# Nanobody substitutions against a DUF6194 protein

The target is a DUF6194 domain-containing protein from Actinomycetota.

Target sequence: MHADEVKRYICDTFAGVSPVQSAGDTFFVYDPHDDLPAERMFPFAALLTSDSHDSASDLARRGSFRLDIGLMEATYRSRFGDATSEVDHTARDVLMPHPVHASRSWACVVDPAGLDGIAPLLAEAHELAARKHANRRAATS

Starting nanobody, numbered sequentially along the chain: QVQLVESGGGLVQVGGSLRLSCVVSGSTSDLYYVGWYRQAPGKRREMVADIDEDGDINYAGSVKGRFTISRDNAKKTSYLQMNNVKPEDTGVYYCRLDGVYGYWGQGTQVTVSS

Predicted starting complex, target first:
């Protein structure tokens, strides 16, 4: 798949999503009222096409991208267990623990072939982000 | 403009204690995702502790039970309490506000002496 197809899927499928650019990569923030200040933009997913944020996946290759997804802790444990194992983060079309943010239940996939196994994870990440957003508003009001 | 300034570093004896502070200016928001990182000479910068956007705290295994991260949103300040320090804790300590646009402080040196 192409990165633009994944970006369109996320933005068209889930309510309240704002794509935000940082160092040439795209971050998906739940911001339904378009009112989050920059320091409170916490993404639920990201599309990296460069090595600007980390170099674990060698994305400098032409046309390669990585989709990063913030999972619920239970989902992360179900997919990966509790073990911290060595992972080849250049492997394509394989869901993996995130090279930097695995301790926060993030996963990633390089050059996914399709969205079938990924779409439910994106939906869960979006729902989690919406719940966190609602909880923060309740706590500050 | 958001700015982070660390303080409280210095010389501390093995087994001693030190408290680091990070004052955030130029932001009107509470400190939702704040962390402490450290870098020893010749090594990569590593996470020490953070408080995520939900208030959940995570520690590196090497400091768990010895270090405590906290924040005071009224003062826009994060704290790292370092107890029972070891020689391996020597390095420059940085605070960070996480998010799409990460912000770093300049760092404060901690040196653990025998």
């Amino acid at each position: 798949m192409h990165a633009d197809e994944v970006k369109r899927y996320i933005c068209d499928t889930f309510a309240g999503v704002s794509p935000v650019q940082s160092a040439g990569d795209t971050f998906f923030v739940y911001d339904p009222h378009d009112d989050l200040p920059a320091e409170r933009m916490f993404p639920f997913a990201a599309l990296l096409t460069s090595d600007s944020h980390d170099s674990a996946s060698d994305l400098a290759r032409r046309g390669s991208f990585r989709l990063d997804i913030g999972l619920m802790e239970a989902t992360y444990r179900s997919r990966f267990g509790d073990a911290t194992s060595e992972v080849d983060h250049t492997a394509r079309d394989v869901l993996m623990p995130h090279p930097v943010h695995a301790s926060r239940s993030w996963a990633c996939v390089v050059d996914p072939a399709g969205l079938d196994g990924i779409a439910p994870l994106l939906a869960e990440a979006h729902e989690l982000a919406a719940r966190k957003h609602a909880n923060r508003r309740a706590a500050t009001s | 403009q958001v700015q982070l300034v660390e303080s409280g570093g210095g010389l501390v004896q093995v087994g001693g204690s030190l408290r680091l502070s990070c004052v955030v200016s130029g932001s009107t928001s509470d400190l939702y995702y704040v962390g402490w990182y450290r870098q020893a000479p010749g090594k990569r910068r590593e996470m020490v502790a953070d408080i995520d956007e939900d208030g959940d705290i995570n520690y590196a295994g090497s400091v768990k039970g010895r270090f405590t991260i906290s924040r005071d949103n009224a003062k826009k300040t994060s704290y790292l309490q370092m107890n029972n320090v070891k020689p391996e804790d020597t390095g420059v300590y940085y605070c960070r506000l996480d998010g799409v646009y990460g912000y770093w402080g300049q760092g404060t040196q901690v040196t653990v002496s025998s």

All structures and binding effects here are computed predictions, and none is measured.

## Y32I, Y33E

Against the target, Y32I with Y33E makes for a worse predicted binder, so the starting design remains the template. In CDR1, the smaller I32 keeps target R40 and F42 but misses R136. E33 forms a salt bridge with target R104, while binder D52 and D56 lose that arginine, a trade that may outweigh the gain.

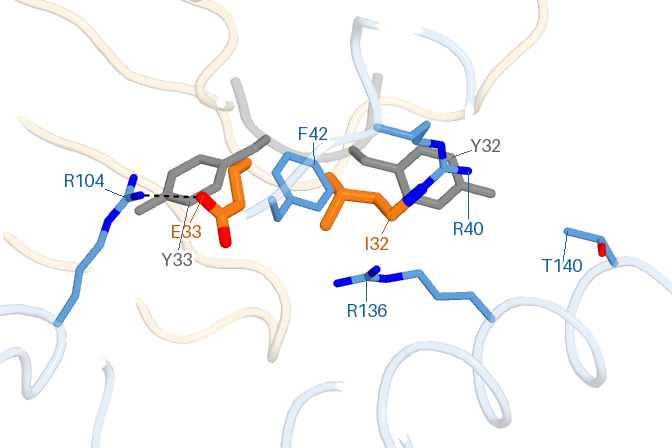
Y32I and Y33E near target R40, F42, R104 and R136, with old side chains gray, new ones orange and target residues blue. Only one of the repeated predictions is pictured each time, with dashes for its possible hydrogen bonds; the description keeps to bonds found in a majority of the models.

## Y33E, D98E, Y101F

For the binder carrying Y33E, D98E and Y101F, predicted association is favored over the template, and this mutant replaces it. In CDR3, F101 gives up tyrosine's hydrogen bond to the target Q21 backbone but adds S22 to its contacts with V20, A38 and M41. This largely nonpolar patch plausibly suits phenylalanine. E33 and E98 only graze the target, and no substitution can be credited alone.

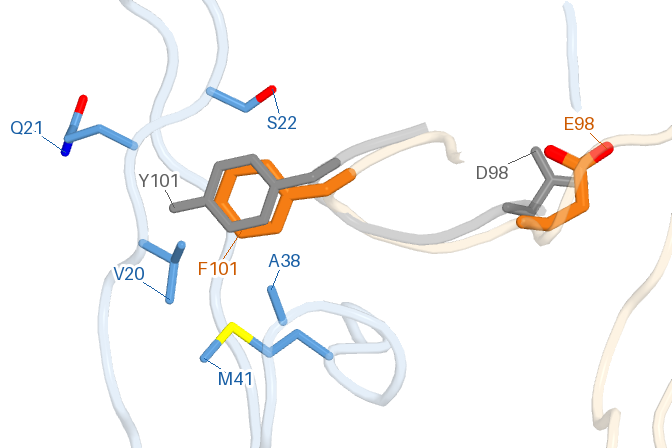
Y101F and D98E with target V20, Q21, S22, A38 and M41.

## D52G, N58L, F101N

Within the binder, D52G, N58L and F101N sharply decrease predicted affinity. G52 in CDR2 has no carboxylate to pair with target R104, although L58 now rests against that residue. N101 hydrogen-bonds to target S22 but abandons V20, A38 and M41. Losing both an ion pair and aromatic packing probably explains the fall, and the template stays.

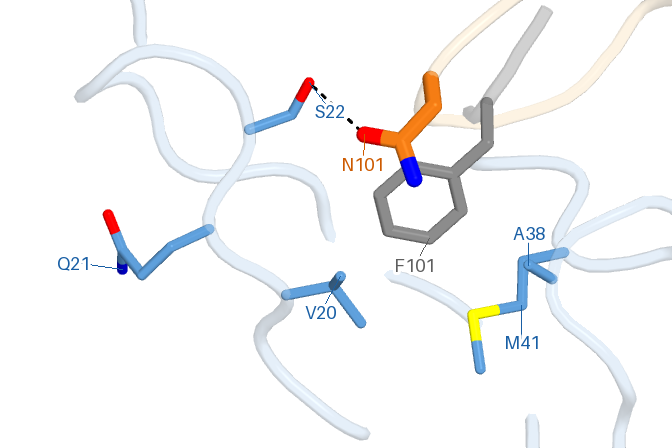
F101N near target V20, S22, A38 and M41.

## T28D, S29G

Predicted binding, given T28D and S29G, rises, and both enter the template. T28 has no lasting contact and S29 lies against target R40, whereas D28 and G29 each make a backbone hydrogen bond with it. Binder D30 and Y32 also gain hydrogen bonds to R40. Glycine's flexibility and the added negative charge may help CDR1 settle around this arginine.

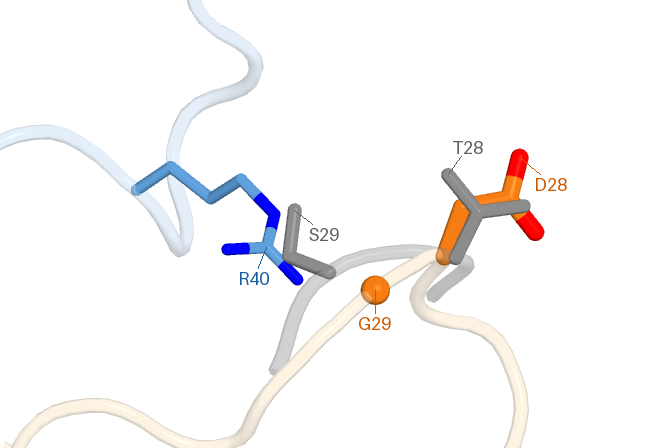
S29G and T28D beside target R40.

## D28E, D50Y, N58M

With D28E, D50Y and N58M in place, the binder is predicted to underperform the template, which is kept. E28 preserves the backbone bond to target R40, and M58 meets target S103. In CDR2, Y50 replaces a salt bridge to target R104 with packing, and binder D52 and D56 lose R104 too. A new bridge from binder E98 apparently does not compensate.

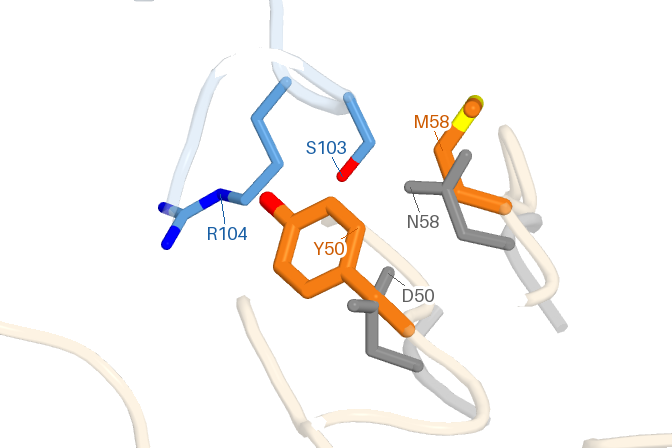
D50Y and N58M beside target S103 and R104.

## G29N, N58T, F101Y

Against the target, G29N, N58T and F101Y make for a worse predicted binder and are dropped. N29 hydrogen-bonds to target E39 instead of R40, and binder D28 and D30 also release R40, suggesting that the loop's fit depends on glycine. T58 gains contact with target S103, but Y101 loses S22 and M41.

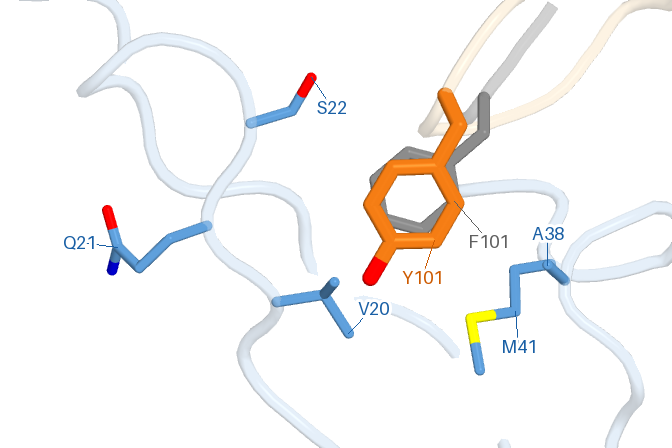
F101Y near target V20, S22, A38 and M41.

## D30S, E98A, V100F

For the binder carrying D30S, E98A and V100F, predicted association is strongly disfavored, so the template stands. S30 loses the backbone bond to target R40, and A98 stays marginal. F100 keeps its backbone pairing with target M41 but leaves F27, F42 and P43 for V20 and A38, while binder F101 loses V20. The ring may be too large for valine's niche.

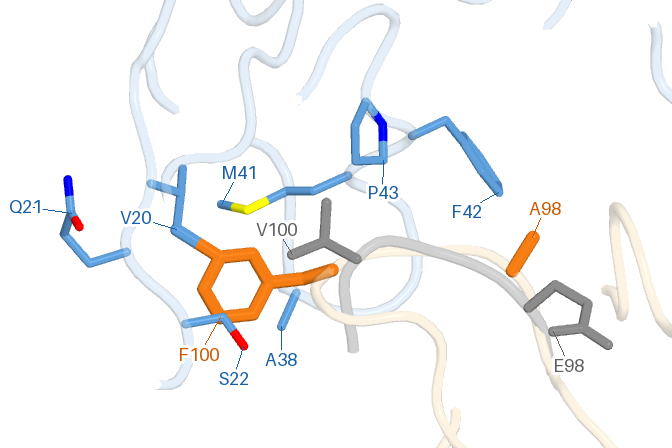
V100F and E98A with target V20, A38, M41, F42 and P43.

## I51L, N58Y, V100Q

Within the binder, I51L, N58Y and V100Q greatly decrease predicted affinity and are discarded. The mutant cannot be placed reliably on the target, so its contacts are unknown. Template I51 and N58 lie at the interface's edge, whereas V100 sits among target F27, M41, F42 and P43. A polar glutamine in that hydrophobic setting is the likeliest cause.

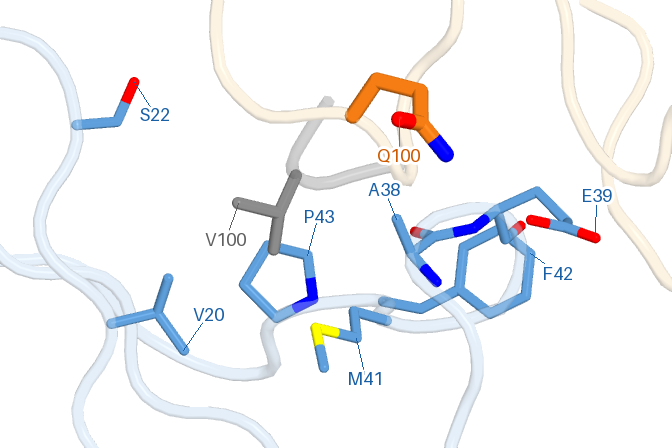
V100Q with target M41, F42 and P43.

## S27T, D28Y, D52S

Predicted binding, given S27T, D28Y and D52S, drops steeply, leaving the template unchanged. T27 loses serine's hydrogen bond to target E39. Y28 keeps the backbone bond to target R40 and lies against it, but binder D30 lets go. Neutral S52, like glycine earlier, loses target R104, which suggests that this position needs its charge.

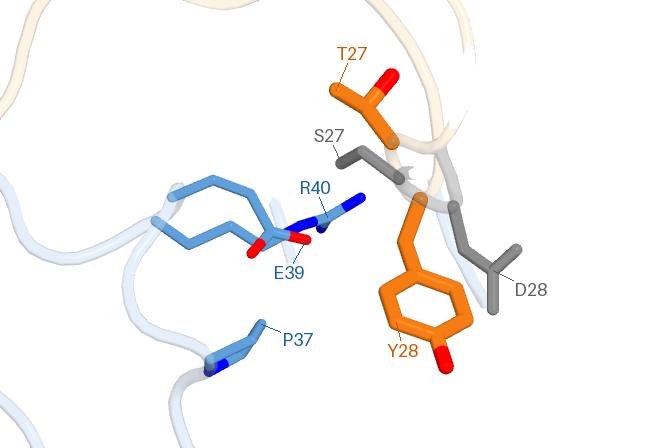
D28Y and S27T near target P37, E39 and R40.

## D28I, G99M, F101P

With D28I, G99M and F101P in place, the binder is predicted to fall far short of the template, which stays. No dependable binding arrangement emerges. I28 removes an acid near target R40, M99 adds bulk beside target M41, F42 and P43, and P101 removes the aromatic ring while constraining the backbone. The latter two could distort CDR3 on either side of binder V100.

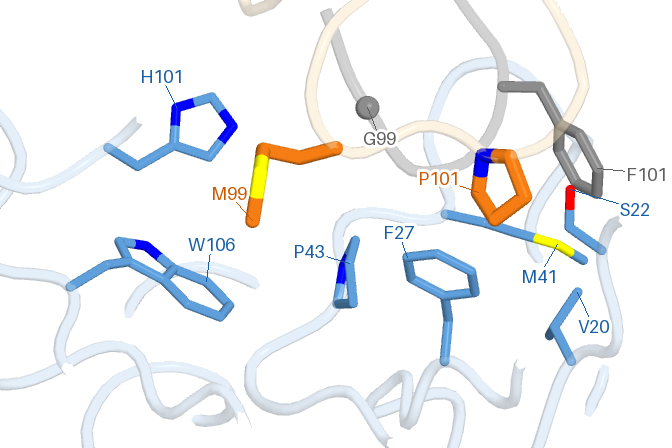
F101P and G99M with target V20, F27, M41 and P43.

## I57L, F101Y

Against the target, I57L with F101Y makes for a much worse predicted binder and is not kept. L57 in CDR2 loses a faint contact with target R104, and Y101 again holds V20 and A38 without S22 or M41. Farther away, binder S27 releases target E39 and binder D28 releases R40. The local changes do not readily explain so large a drop.

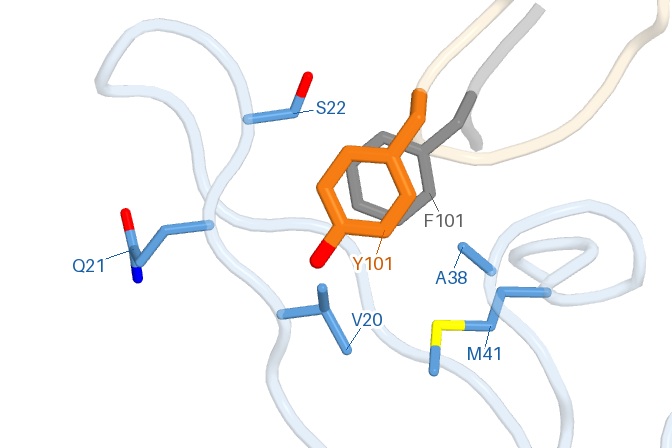
F101Y beside target V20, S22, A38 and M41.

## Y32W, E98I, G99Y

For the binder carrying Y32W, E98I and G99Y, predicted association is heavily disfavored, and the template is retained. W32 loses target R136 and the hydrogen bond to R40, I98 makes no stable contact, and Y99 reaches target W106. The binder shifts, and its D28 and D30 release R40, perhaps because the larger rings do not fit the previous arrangement.

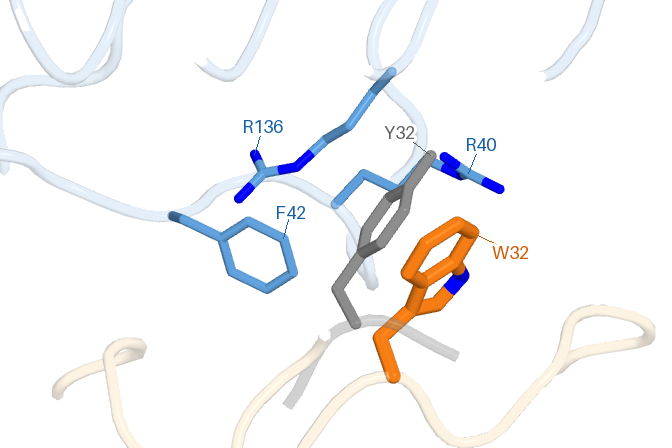
Y32W near target R40, F42 and R136.

## Y32I, I57R, N58V

Within the binder, Y32I, I57R and N58V increase predicted affinity, giving a new template. I32 loses tyrosine's hydrogen bond but this time contacts target R40, F42 and R136 alike, so an aliphatic side chain can fill the site. V58 settles against target S103, binder E33 gains F42, and R57 only brushes R104. Closer packing may explain the gain, though Y32I was also part of a mutant predicted to be worse.

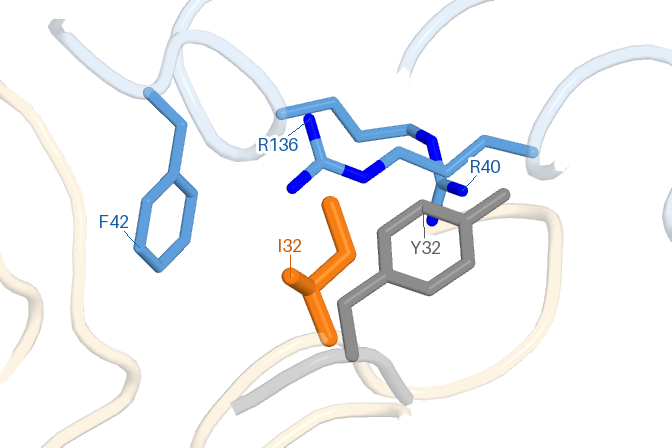
Y32I among target R40, F42 and R136.

## I51F, Y103F

Predicted binding, given I51F and Y103F, drops sharply, and neither is adopted. Locally little changes: F51 skims target R104, and F103 in CDR3 still lies against target E39. However, the binder shifts, bringing its D52 and D54 near the like-charged target E73 and breaking CDR1 contacts with E39 and R40. Position 51 usually points into a nanobody's core, so extra bulk there may reshape CDR2.

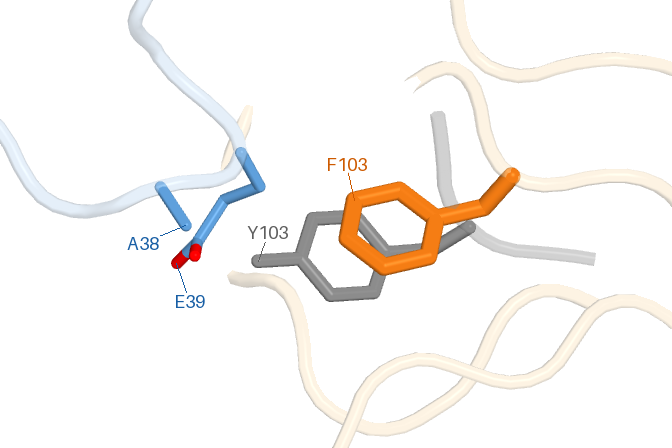
Y103F beside target A38 and E39.

## D30A, I51R, Y103R

With D30A, I51R and Y103R in place, the binder is predicted to trail the template badly, so the template stays. A30 loses the backbone bond to target R40, and R103 leaves target E39 despite their opposite charges. R51 remains marginal to the interface, but a charge at this normally buried position could contribute to the binder's shift.

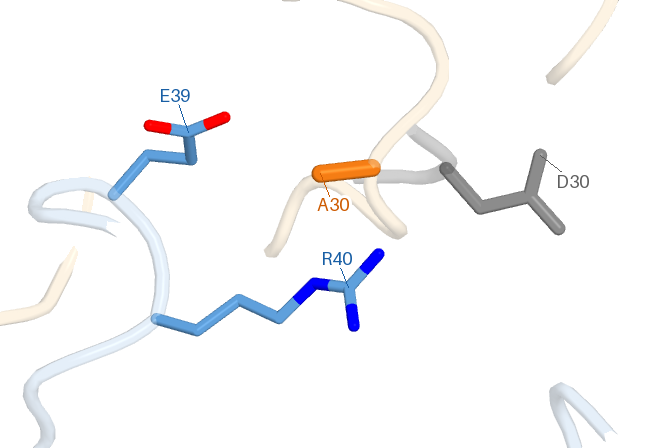
D30A near target E39 and R40, with the old binder laid onto the new pose.

## D28R, I51R

Against the target, D28R with I51R makes for a far worse predicted binder and is set aside. R28 turns from target R40 toward P37 and E39, consistent with repulsion between arginines, and binder D30 loses R40 too. R51 has no lasting target contact, so any harm it does is probably structural.

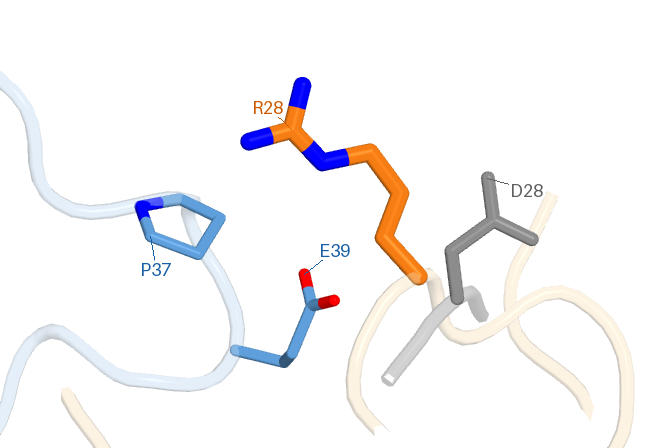
D28R near target P37 and E39, with the old binder laid onto the new pose.

## R57E, L97Y

For the binder carrying R57E and L97Y, predicted association is strongly disfavored, and the template holds. The mutant has no trustworthy placement, so contacts cannot explain the result. Template L97 lies against target E39 at the base of CDR3, where tyrosine might crowd the loop. E57 reverses a charge near target R104, with no evident benefit.

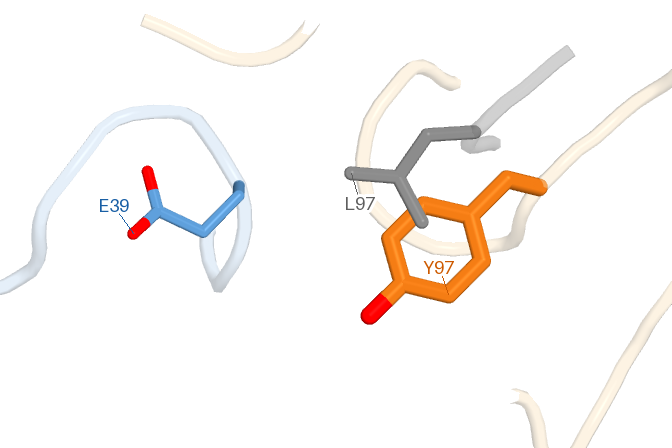
L97Y beside target E39.

## D30S, I32Y

Within the binder, D30S and I32Y decrease predicted affinity and are not carried forward. Y32 contacts target R40, F42 and R136 just as isoleucine does. S30 loses the backbone bond to R40, and binder S27 releases target E39. A looser CDR1 is the likely explanation, though the substitutions' effects cannot be separated.

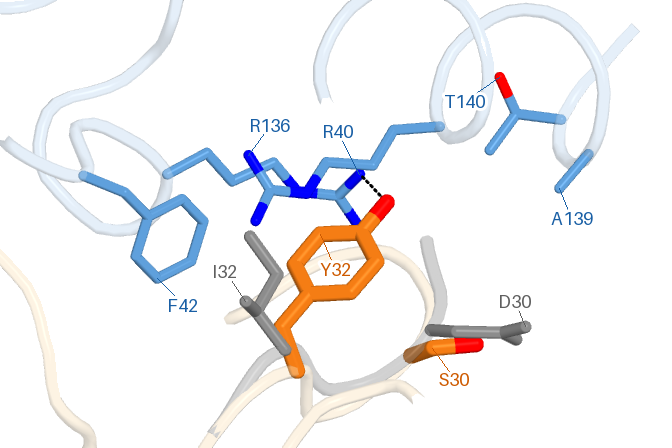
I32Y and D30S near target R40, F42 and R136.

## What this target wants

The best design carries T28D, S29G, Y32I, Y33E, I57R, N58V, D98E and Y101F. It is predicted to bind far better than the start, with a confidently modelled interface.

Final nanobody: QVQLVESGGGLVQVGGSLRLSCVVSGSDGDLIEVGWYRQAPGKRREMVADIDEDGDRVYAGSVKGRFTISRDNAKKTSYLQMNNVKPEDTGVYYCRLEGVFGYWGQGTQVTVSS

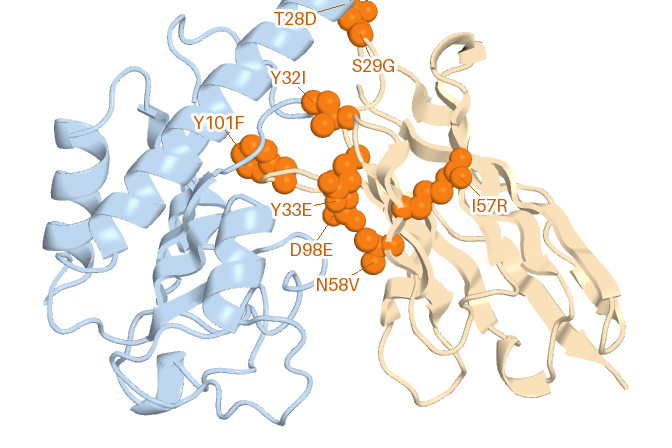
The final complex, with the target pale blue, the binder pale orange and side chains that differ from the start as orange spheres.

The predictions favor acids facing the target's arginines. Binder E33, D50 and D52 pair with target R104, and binder E53 with R136. A flexible, acidic CDR1 stretch of D28, G29 and D30 engages target R40 through backbone hydrogen bonds, while binder S27 hydrogen-bonds to target E39.

They also favor closely fitted nonpolar side chains: binder I32 against target R40, F42 and R136, a compact V100 among target F27, M41, F42 and P43, and F101 over target V20, S22 and A38. Binder L97 and Y103 rest against target E39.

Because the substitutions come in groups, individual preferences remain inferences. The predictions argue against neutralizing binder D30, D50 or D52, placing a positive charge at 28, replacing I51, enlarging L97 or G99, and putting a bulky or polar residue at 100.